# Shaping an antibody interface against an mRNA interferase

The starting design is an antibody Fv whose heavy and light chains both rest on an mRNA interferase from Eubacteriales.

Target: MNIRRGDIYYADLSPVVGSEQGGIRPVLIVQNNVGNRFSPTVIAAAITSQQSKANLPTHIPLHADSSGLAKDSVVLLEQVRTIDKKRLKEKMGTVDENSMNEINNAISISFGLNA

Starting design: VH: QVQLQQSGPELEKPGASVKISCKASGYTSKKFYMNWVKQSHGKSLEWIGLISSKYGHASYNQKFRGKATLTVDKSSSTAYMDLLSLTSEDSAVYFCARRDARLQRRIYWGSGTPVTVSS VL: DIELTQSPAIMSASPGEKVTMTCSASSSVDSFHWYQQKSGTSPKRWIYDASNLASGVPGRFSGSGSGNSYSLTISSVEAEDDATYYCQQDEFLPYTFGSGTKVEIK

Computed backbone of the complex, before any changes:
């Protein structure tokens, strides 16, 4: 399994609590590629197809046409988890560079790295 | 008008395999996601899996792993489902359902392929 | 797996009556749809994203709900509405359908 930052996988996110996004659904790999190569875990952000979800600055739209997702979707950079690679199922695709730039900014917002 | 053409009815013996095809007629994008759905007589719809035409990656309902195999011929934009080791419980109508990558609001269903496995 | 429980399984209605059917999900889902299937035909997506009518669906149909609880309402049924209606979620793998509500128009 050659996991890289920006890849989209189906992953099993169950069990979860509260407002967390669970079940087998798409995730975005946001971990650096050194970690992706050497760690038994990855860092992943949840993806939902609900496009009417609240418009937080941490919600970045992803287009099915350019990403390999089955539907136009939104990645939720406030719902980031460390998950074991065993949770990863099939690779769906890879996010384009322009969307990754928006995602990088959203990660900074979510983690309080910007003023 | 987009129409999904599925291969015709199948009558098979237990232990056999069958390959069902699904191809769109009319204008279609080469980027699509093909879902496959089983409907046994008098029962609800069961999702078998989906496959991306662009990436060739398939995702399966665990219930159908080892039973069904999904493939796509990218040159003809034809999707296929192989059903292996048929039993009488595989007797059903099998539908393909296509979602174009750009026209997300539209999902097109095939007319269905009846598969009958003699007991 | 997300279980979708539809109620009622069967209902009868006279033309002009208002009918409502429900679908309960075993856990919250974001992507939820309704399908109509007439005997001997393929399913047709009737309502998408809980409340949006598919192209060509009459205005007497409406959908509502979120999370775990969804409903489909026909404000004034007509003979052509005689069909089985399935709820469906396509957020979590495996995608799942409800067992159906059969509407019989008298």
């Amino acid at each position: 399994m050659n996991i890289r930052r920006g890849d989209i996988y189906y992953a099993d996110l169950s069990p979860v609590v509260g407002s967390e996004q669970g079940g087998i659904r798409p995730v975005l790999i946001v971990q650096n590629n050194v970690g992706n190569r050497f760690s038994p875990t990855v860092i992943a952000a949840a993806i939902t197809s609900q496009q009417s979800k609240a418009n937080l600055p941490t919600h970045i739209p992803l287009h099915a046409d350019s990403s390999g997702l089955a539907k136009d979707s939104v990645v939720l950079l406030e719902q980031v988890r460390t998950i074991d690679k065993k949770r990863l199922k099939e690779k769906m695709g890879t996010v384009d560079e322009n969307s990754m730039n928006e995602i990088n900014n959203a990660i900074s917002i979510s983690f309080g790295l910007n003023a | 008008q987009v129409q999904l053409q599925q291969s015709g009815p199948e009558l098979e013996k237990p232990g056999a395999s069958v390959k069902i095809s699904c191809k769109a007629s009319g204008y279609t994008s080469k980027k699509f996601y093909m879902n496959w759905v089983k409907q046994s007589h008098g029962k609800s719809l069961e999702w078998i899996g989906l496959i991306s035409s662009k990436y060739g990656h398939a995702s399966y309902n665990q219930k159908f792993r080892g039973k069904a195999t999904l493939t796509v011929d990218k040159s003809s934009s034809t999707a296929y489902m192989d059903l292996l080791s048929l039993t009488s419980e595989d007797s059903a109508v099998y539908f393909c359902a296509r979602r174009d990558a750009r026209l997300q609001r539209r999902i097109y269903w095939g007319s269905g392929t009846p598969v009958t496995v003699s007991s | 797996d997300i279980e979708l429980t539809q109620s009622p399984a069967i209902m009868s209605a006279s033309p002009g009556e208002k009918v409502t059917m429900t679908c309960s999900a075993s856990s919250s889902v974001d992507s939820f749809h309704w399908y109509q299937q007439k005997s001997g035909t393929s399913p047709k997506r009737w309502i998408y994203d809980a409340s949006n009518l598919a192209s060509g669906v009459p205005g007497r149909f409406s959908g509502s709900g979120s999370g775990n609880s969804y409903s489909l309402t026909i404000s004034s049924v007509e003979a052509e509405d005689d069909a089985t209606y399935y709820c469906q979620q396509d957020e979590f793998l495996p995608y799942t359908f409800g067992s159906g509500t059969k509407v019989e128009i008298k």

Binder residues carry the prefix H: or L:, target residues carry none, and numbering is sequential along each chain. The heavy chain covers the helix and loop from Asp65 to Asp72 and reaches Glu90 and Lys91. The light chain meets Tyr10, Ile24 and Arg25 on the target's strands, and both chains contact Lys71.

All structures and binding effects here are computed rather than measured, and may be mistaken. Each variant is compared with the baseline, the best design so far, and its mutations are kept only if it improves on it.

## The Tyr10 surface and the Gly68 loop

H:Ser59→Leu in CDR-H2, together with L:Leu93→Met in CDR-L3, is expected to give a much weaker binder. Both original residues lie against Tyr10, and L:Leu93 also meets Ile24 through packing and a backbone hydrogen bond. The variant has no reliable modelled placement, so crowding near Tyr10 is only a possible cause.

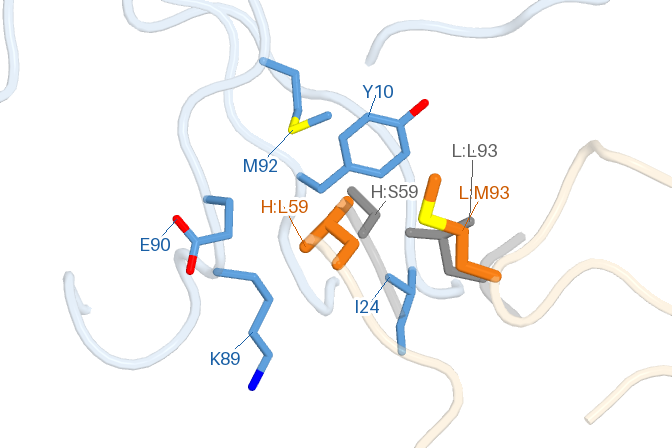
H:Ser59→Leu and L:Leu93→Met near Tyr10 and Ile24, with old side chains gray, new ones orange and target residues blue. Throughout, dashed lines are the polar contacts of just the one model drawn; the text counts only contacts that most of the models share.

With H:Tyr33→His in CDR-H1 and L:Ser31→Asp in CDR-L1, a stronger binder is expected, and this becomes the baseline. Histidine stays against Ala70 and hydrogen-bonds to the backbone of Gly68 instead of Leu69. Aspartate turns a hydrogen bond with Lys71 into a salt bridge and adds bonds to Ser49 and Gln50. These gains may outweigh two salt bridges lost at Asp65.

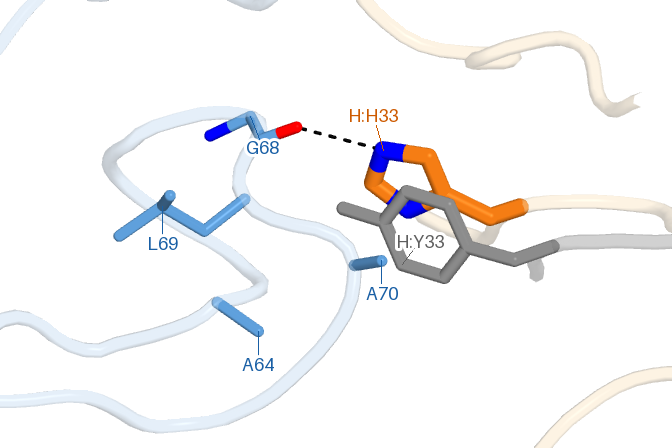
H:Tyr33→His beside Gly68, Leu69 and Ala70.

Combining H:Lys31→Gly in CDR-H1 with H:Tyr55→Trp in CDR-H2 leaves predicted binding about the same. The lysine only grazes Asp65 here, so little is lost. Tryptophan adds Ser67 to tyrosine's contacts with Gly68 and Gly93, without evident benefit, and the baseline stands.

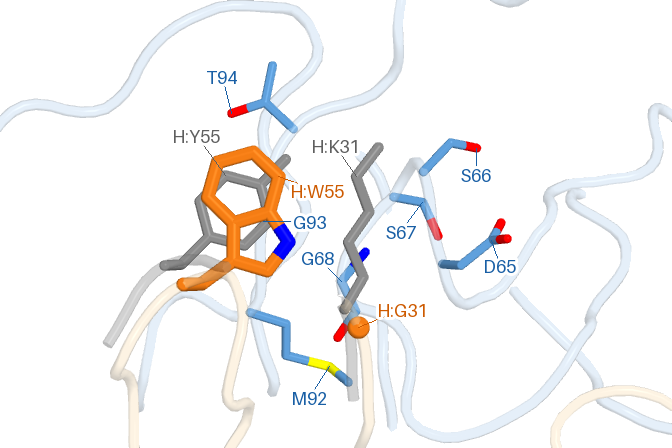
H:Tyr55→Trp and H:Lys31→Gly with Asp65, Ser67, Gly68 and Gly93.

A variant carrying L:Ser28→Asp and L:Asp31→Trp in CDR-L1, plus L:Leu93→Gly, is expected to be a far weaker binder. No dependable pose emerges. L:Ser28 has no lasting contact, so the likelier causes are losing the charge facing Lys71 and the hydrophobic side chain covering Tyr10 and Ile24.

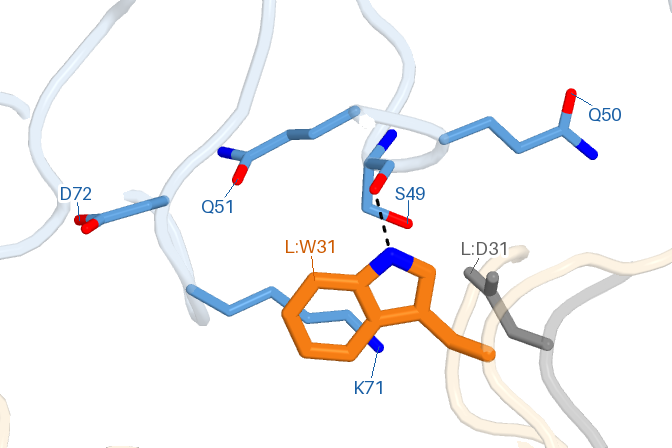
L:Asp31→Trp near Ser49, Gln50 and Lys71.

H:Ser59→Gln, paired with L:Glu91→Leu in CDR-L3, is expected to make a weaker binder. The serine rests on Tyr10, while the glutamate only brushes the target. Glutamine may be too long for the site, but the modelled complex is too uncertain to tell.

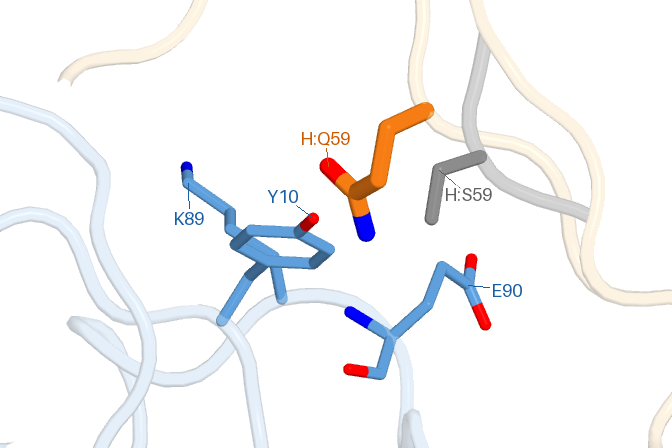
H:Ser59→Gln near Tyr10, Lys89 and Glu90.

## Around Asp65, Asp72 and Arg25

The variant with H:Ser29→Tyr, H:Ala101→Thr, L:Ala54→Met and L:Phe92→Tyr is expected to be a stronger binder, and all four mutations carry forward. H:Tyr29 in CDR-H1 and H:Thr101 in CDR-H3 hydrogen-bond to Asp65 from previously idle positions, their hydroxyls being good partners for a carboxylate. In CDR-L3, L:Tyr92 keeps the ring's packing and adds a hydrogen bond to Arg25. L:Met54 in CDR-L2 makes no stable contact. The individual contributions cannot be separated.

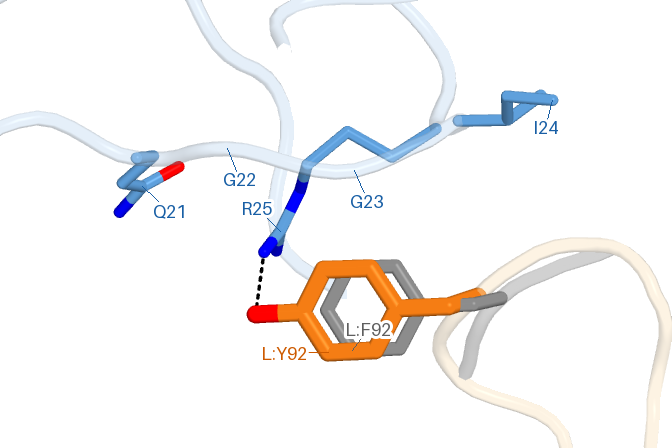
L:Phe92→Tyr beside Gly22, Gly23 and Arg25.

A much weaker binder is expected from H:Gln104→Lys in CDR-H3 with L:Leu93→Trp. The glutamine hydrogen-bonds to Asp72 and lies against Lys71, which could repel an incoming lysine. Tryptophan may also overfill leucine's place by Tyr10 and Ile24, although there is no trustworthy pose to check either idea.

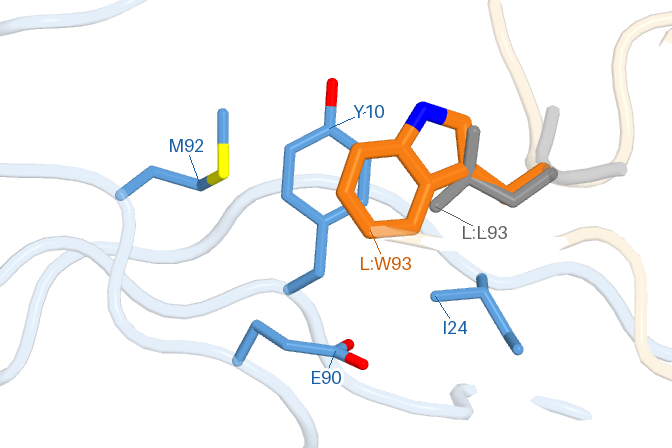
L:Leu93→Trp near Tyr10 and Ile24.

In CDR-H3, H:Thr101→Gly and H:Arg102→Asn are expected to yield a far weaker binder. Threonine's packing against Ala64 and its bond to Asp65 disappear, as does arginine's marginal contact with Asp65. Glycine may also loosen the loop.

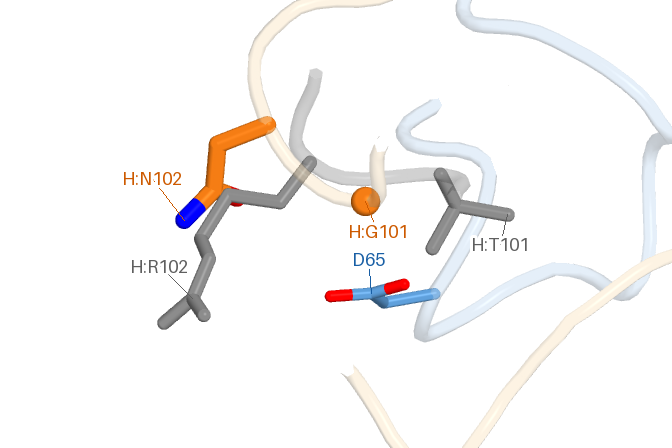
H:Thr101→Gly and H:Arg102→Asn near Asp65, with the old binder laid onto the new pose.

H:Arg99→Gln in CDR-H3 and L:Tyr92→Ser give a variant expected to bind about as well as the baseline, so neither is kept. Glutamine gives up packing against Ala70 and Lys71 but removes a positive charge beside that lysine. Serine trades the ring's contacts for a hydrogen bond to the Ile24 backbone. Gains and losses may cancel.

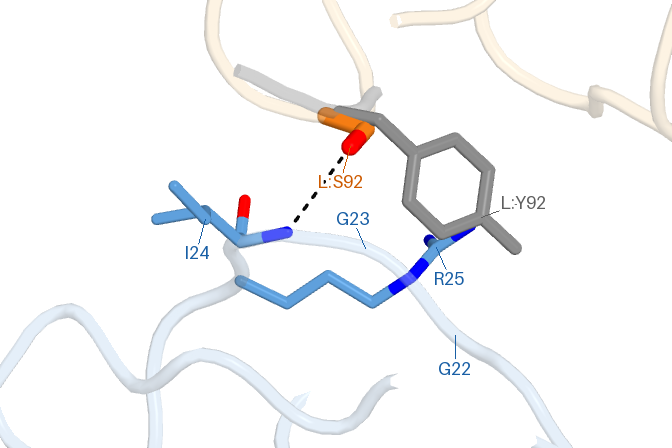
L:Tyr92→Ser beside Gly23, Ile24 and Arg25.

## CDR-H2 and the Lys91–Met92 segment

Together, H:Tyr29→Met, H:His57→Phe and H:Ala58→Gly are expected to produce a weaker binder. Phenylalanine settles against Lys91, which histidine only skims, and H:Gly58 remains peripheral. However, methionine loses tyrosine's bond to Asp65, and H:Thr101 lets go of it too, which plausibly costs more than the new packing provides.

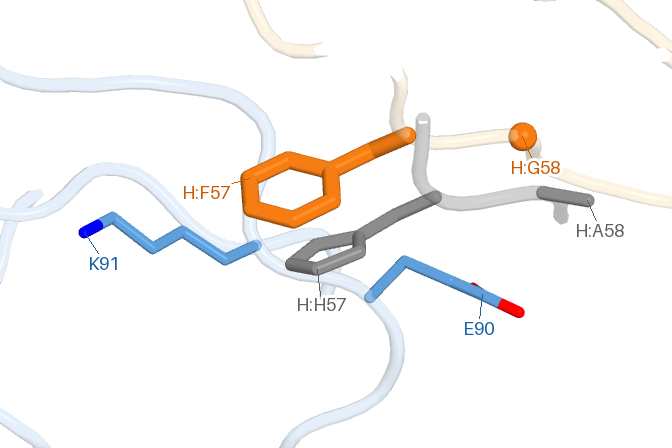
H:His57→Phe and H:Ala58→Gly near Glu90 and Lys91.

The CDR-H2 variant with H:Ser52→Asn and H:His57→Leu is expected to be a stronger binder and becomes the baseline. Where serine has no regular partner, the longer asparagine hydrogen-bonds to the backbones of Gly68 and Met92, bridging two target segments. Leucine adds nonpolar packing against Lys91 and Met92. Either mutation, or both, could be responsible.

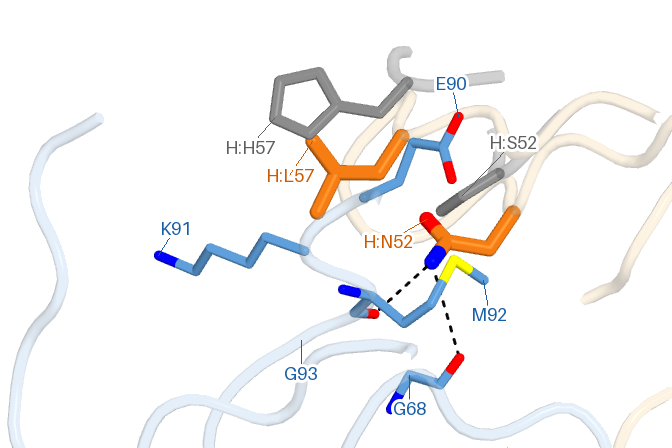
H:His57→Leu and H:Ser52→Asn with Gly68, Lys91 and Met92.

With H:Lys31→Arg, H:Asn52→Glu, H:Arg99→Ile and L:Asp30→Thr, the expectation is a much weaker binder. H:Arg31 retains the bond to the Asp65 backbone, and L:Thr30 in CDR-L1 still meets Gln50. Glutamate, which lacks asparagine's hydrogen-bond donor, loses both bridging bonds, and isoleucine loses touch with Lys71. The broken bridge seems the likelier cause, especially as nearby H:Lys54 and H:Tyr55 also lose packing.

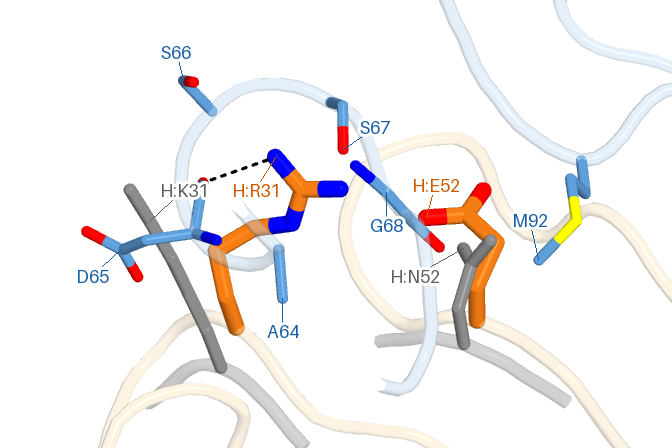
H:Lys31→Arg and H:Asn52→Glu with Asp65, Gly68 and Met92.

H:Leu57→His, joined by L:Asp90→Trp in CDR-L3, is expected to give a far weaker binder. The variant cannot be placed reliably. Since earlier baselines accommodate this histidine, suspicion falls on replacing the aspartate, a salt-bridge partner of Lys71, with a bulky neutral ring.

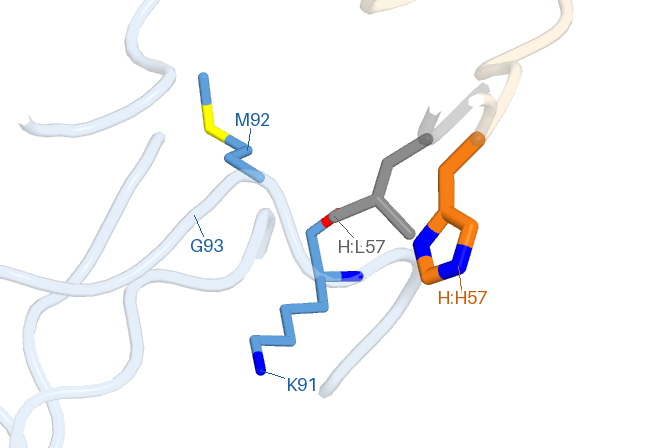
H:Leu57→His beside Lys91 and Met92.

Pairing H:Leu57→Met with H:Gln104→Ala is also expected to make a much weaker binder. The flexible methionine leaves Met92 and scarcely reaches Lys91. Alanine still touches Lys71 but loses both hydrogen bonds to Asp72, so the damage may be shared between two sites.

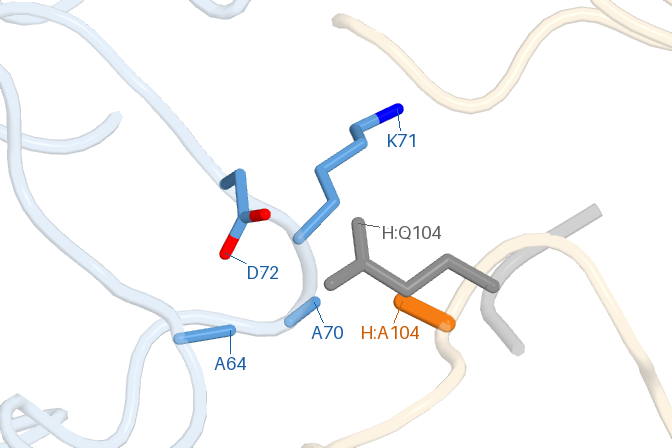
H:Gln104→Ala near Lys71 and Asp72.

## CDR-L3 and its heavy-chain neighbours

H:Ser59→Gly, L:Glu91→Tyr and L:Tyr92→Ile are expected to create a stronger binder, and all three are kept. L:Tyr91 replaces a salt bridge to Arg25 with a hydrogen bond and packing, as suits an aromatic ring beside arginine's flat charged group. L:Ile92 gives up its predecessor's hydrogen bond but lies along Gly23, Ile24 and Arg25. Glycine withdraws from Tyr10, perhaps leaving more room for CDR-L3.

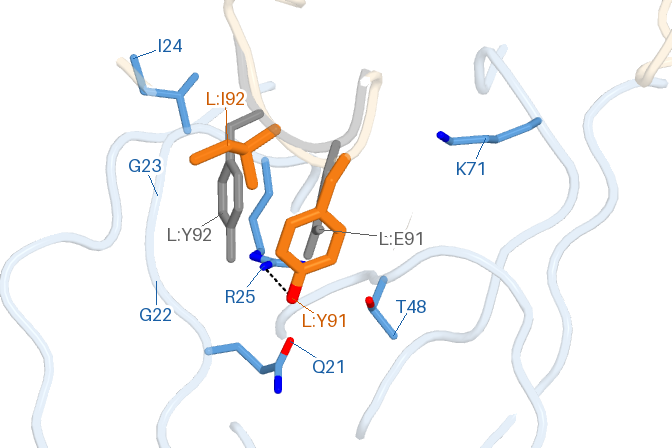
L:Tyr92→Ile and L:Glu91→Tyr with Gly23, Ile24 and Arg25.

A variant with H:Lys54→Tyr, H:Gly59→Met, H:Thr101→His and L:Tyr91→Ala is expected to be a far weaker binder. Methionine gains contacts with Tyr10, Lys89 and Glu90, but H:Tyr54 in CDR-H2 leaves Ser66, histidine loses the bond to Asp65, and alanine no longer reaches Arg25. The added packing apparently cannot offset these scattered losses.

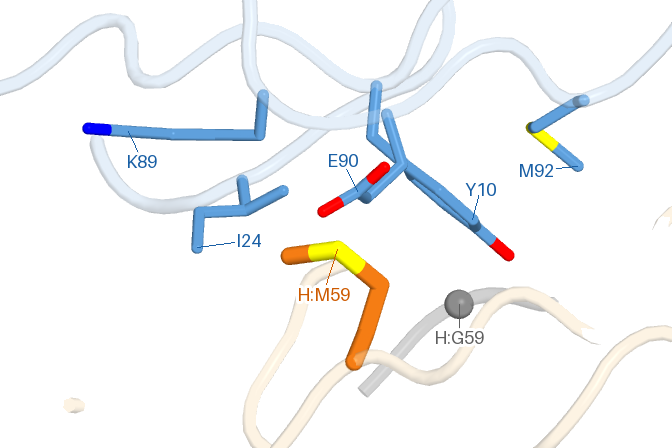
H:Gly59→Met near Tyr10, Lys89 and Glu90.

From H:Tyr29→Lys, H:Leu57→Ile and L:Leu93→Phe, a much weaker binder is expected. The mutations remove a hydroxyl facing Asp65 and reshape the side chains that fit against Lys91 and Met92 and against Tyr10 and Ile24. Without a credible pose, the cause remains unresolved.

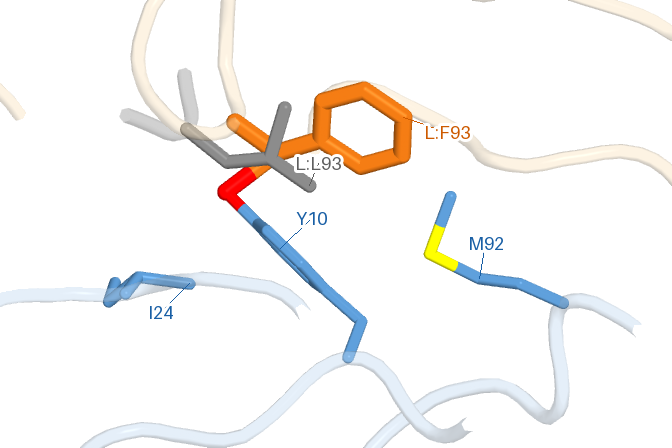
L:Leu93→Phe near Tyr10, Ile24 and Met92.

## The interface as a whole

The best design overall is the baseline that acquires H:Gly59, L:Tyr91 and L:Ile92. It also inherits H:Tyr29, H:His33, H:Asn52, H:Leu57, H:Thr101, L:Asp31 and L:Met54, and is expected to be a much stronger binder than the starting design.

Final design: VH: QVQLQQSGPELEKPGASVKISCKASGYTYKKFHMNWVKQSHGKSLEWIGLINSKYGLAGYNQKFRGKATLTVDKSSSTAYMDLLSLTSEDSAVYFCARRDTRLQRRIYWGSGTPVTVSS VL: DIELTQSPAIMSASPGEKVTMTCSASSSVDDFHWYQQKSGTSPKRWIYDASNLMSGVPGRFSGSGSGNSYSLTISSVEAEDDATYYCQQDYILPYTFGSGTKVEIK

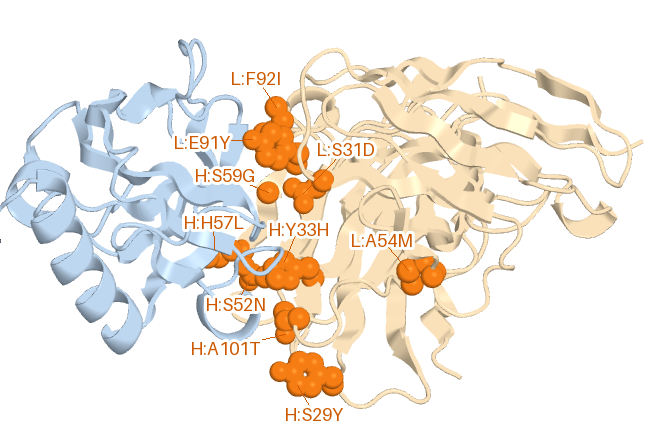
The final complex, with the target pale blue, the binder pale orange and side chains that differ from the start as orange spheres.

The predictions favor a binder that gives the target's exposed charges suitable partners: the carboxylates of L:Asp31 and L:Asp90 for Lys71, the hydroxyls of H:Tyr29 and H:Thr101 for Asp65, the amide of H:Gln104 for Asp72, and the phenol of L:Tyr91 for Arg25. Between these sites, they favor hydrogen-bond donors such as H:His33 and H:Asn52 against the target backbone, with aliphatic packing from H:Leu57 on Lys91 and Met92 and from L:Leu93 on Tyr10 and Ile24. Position L:92 appears more tolerant.

They disfavor variants that strip away these polar partners, put an acid at H:52, enlarge H:59 beyond serine or replace L:Leu93. Because every variant combines mutations, these preferences are inferred from patterns, and none is established for a single residue alone.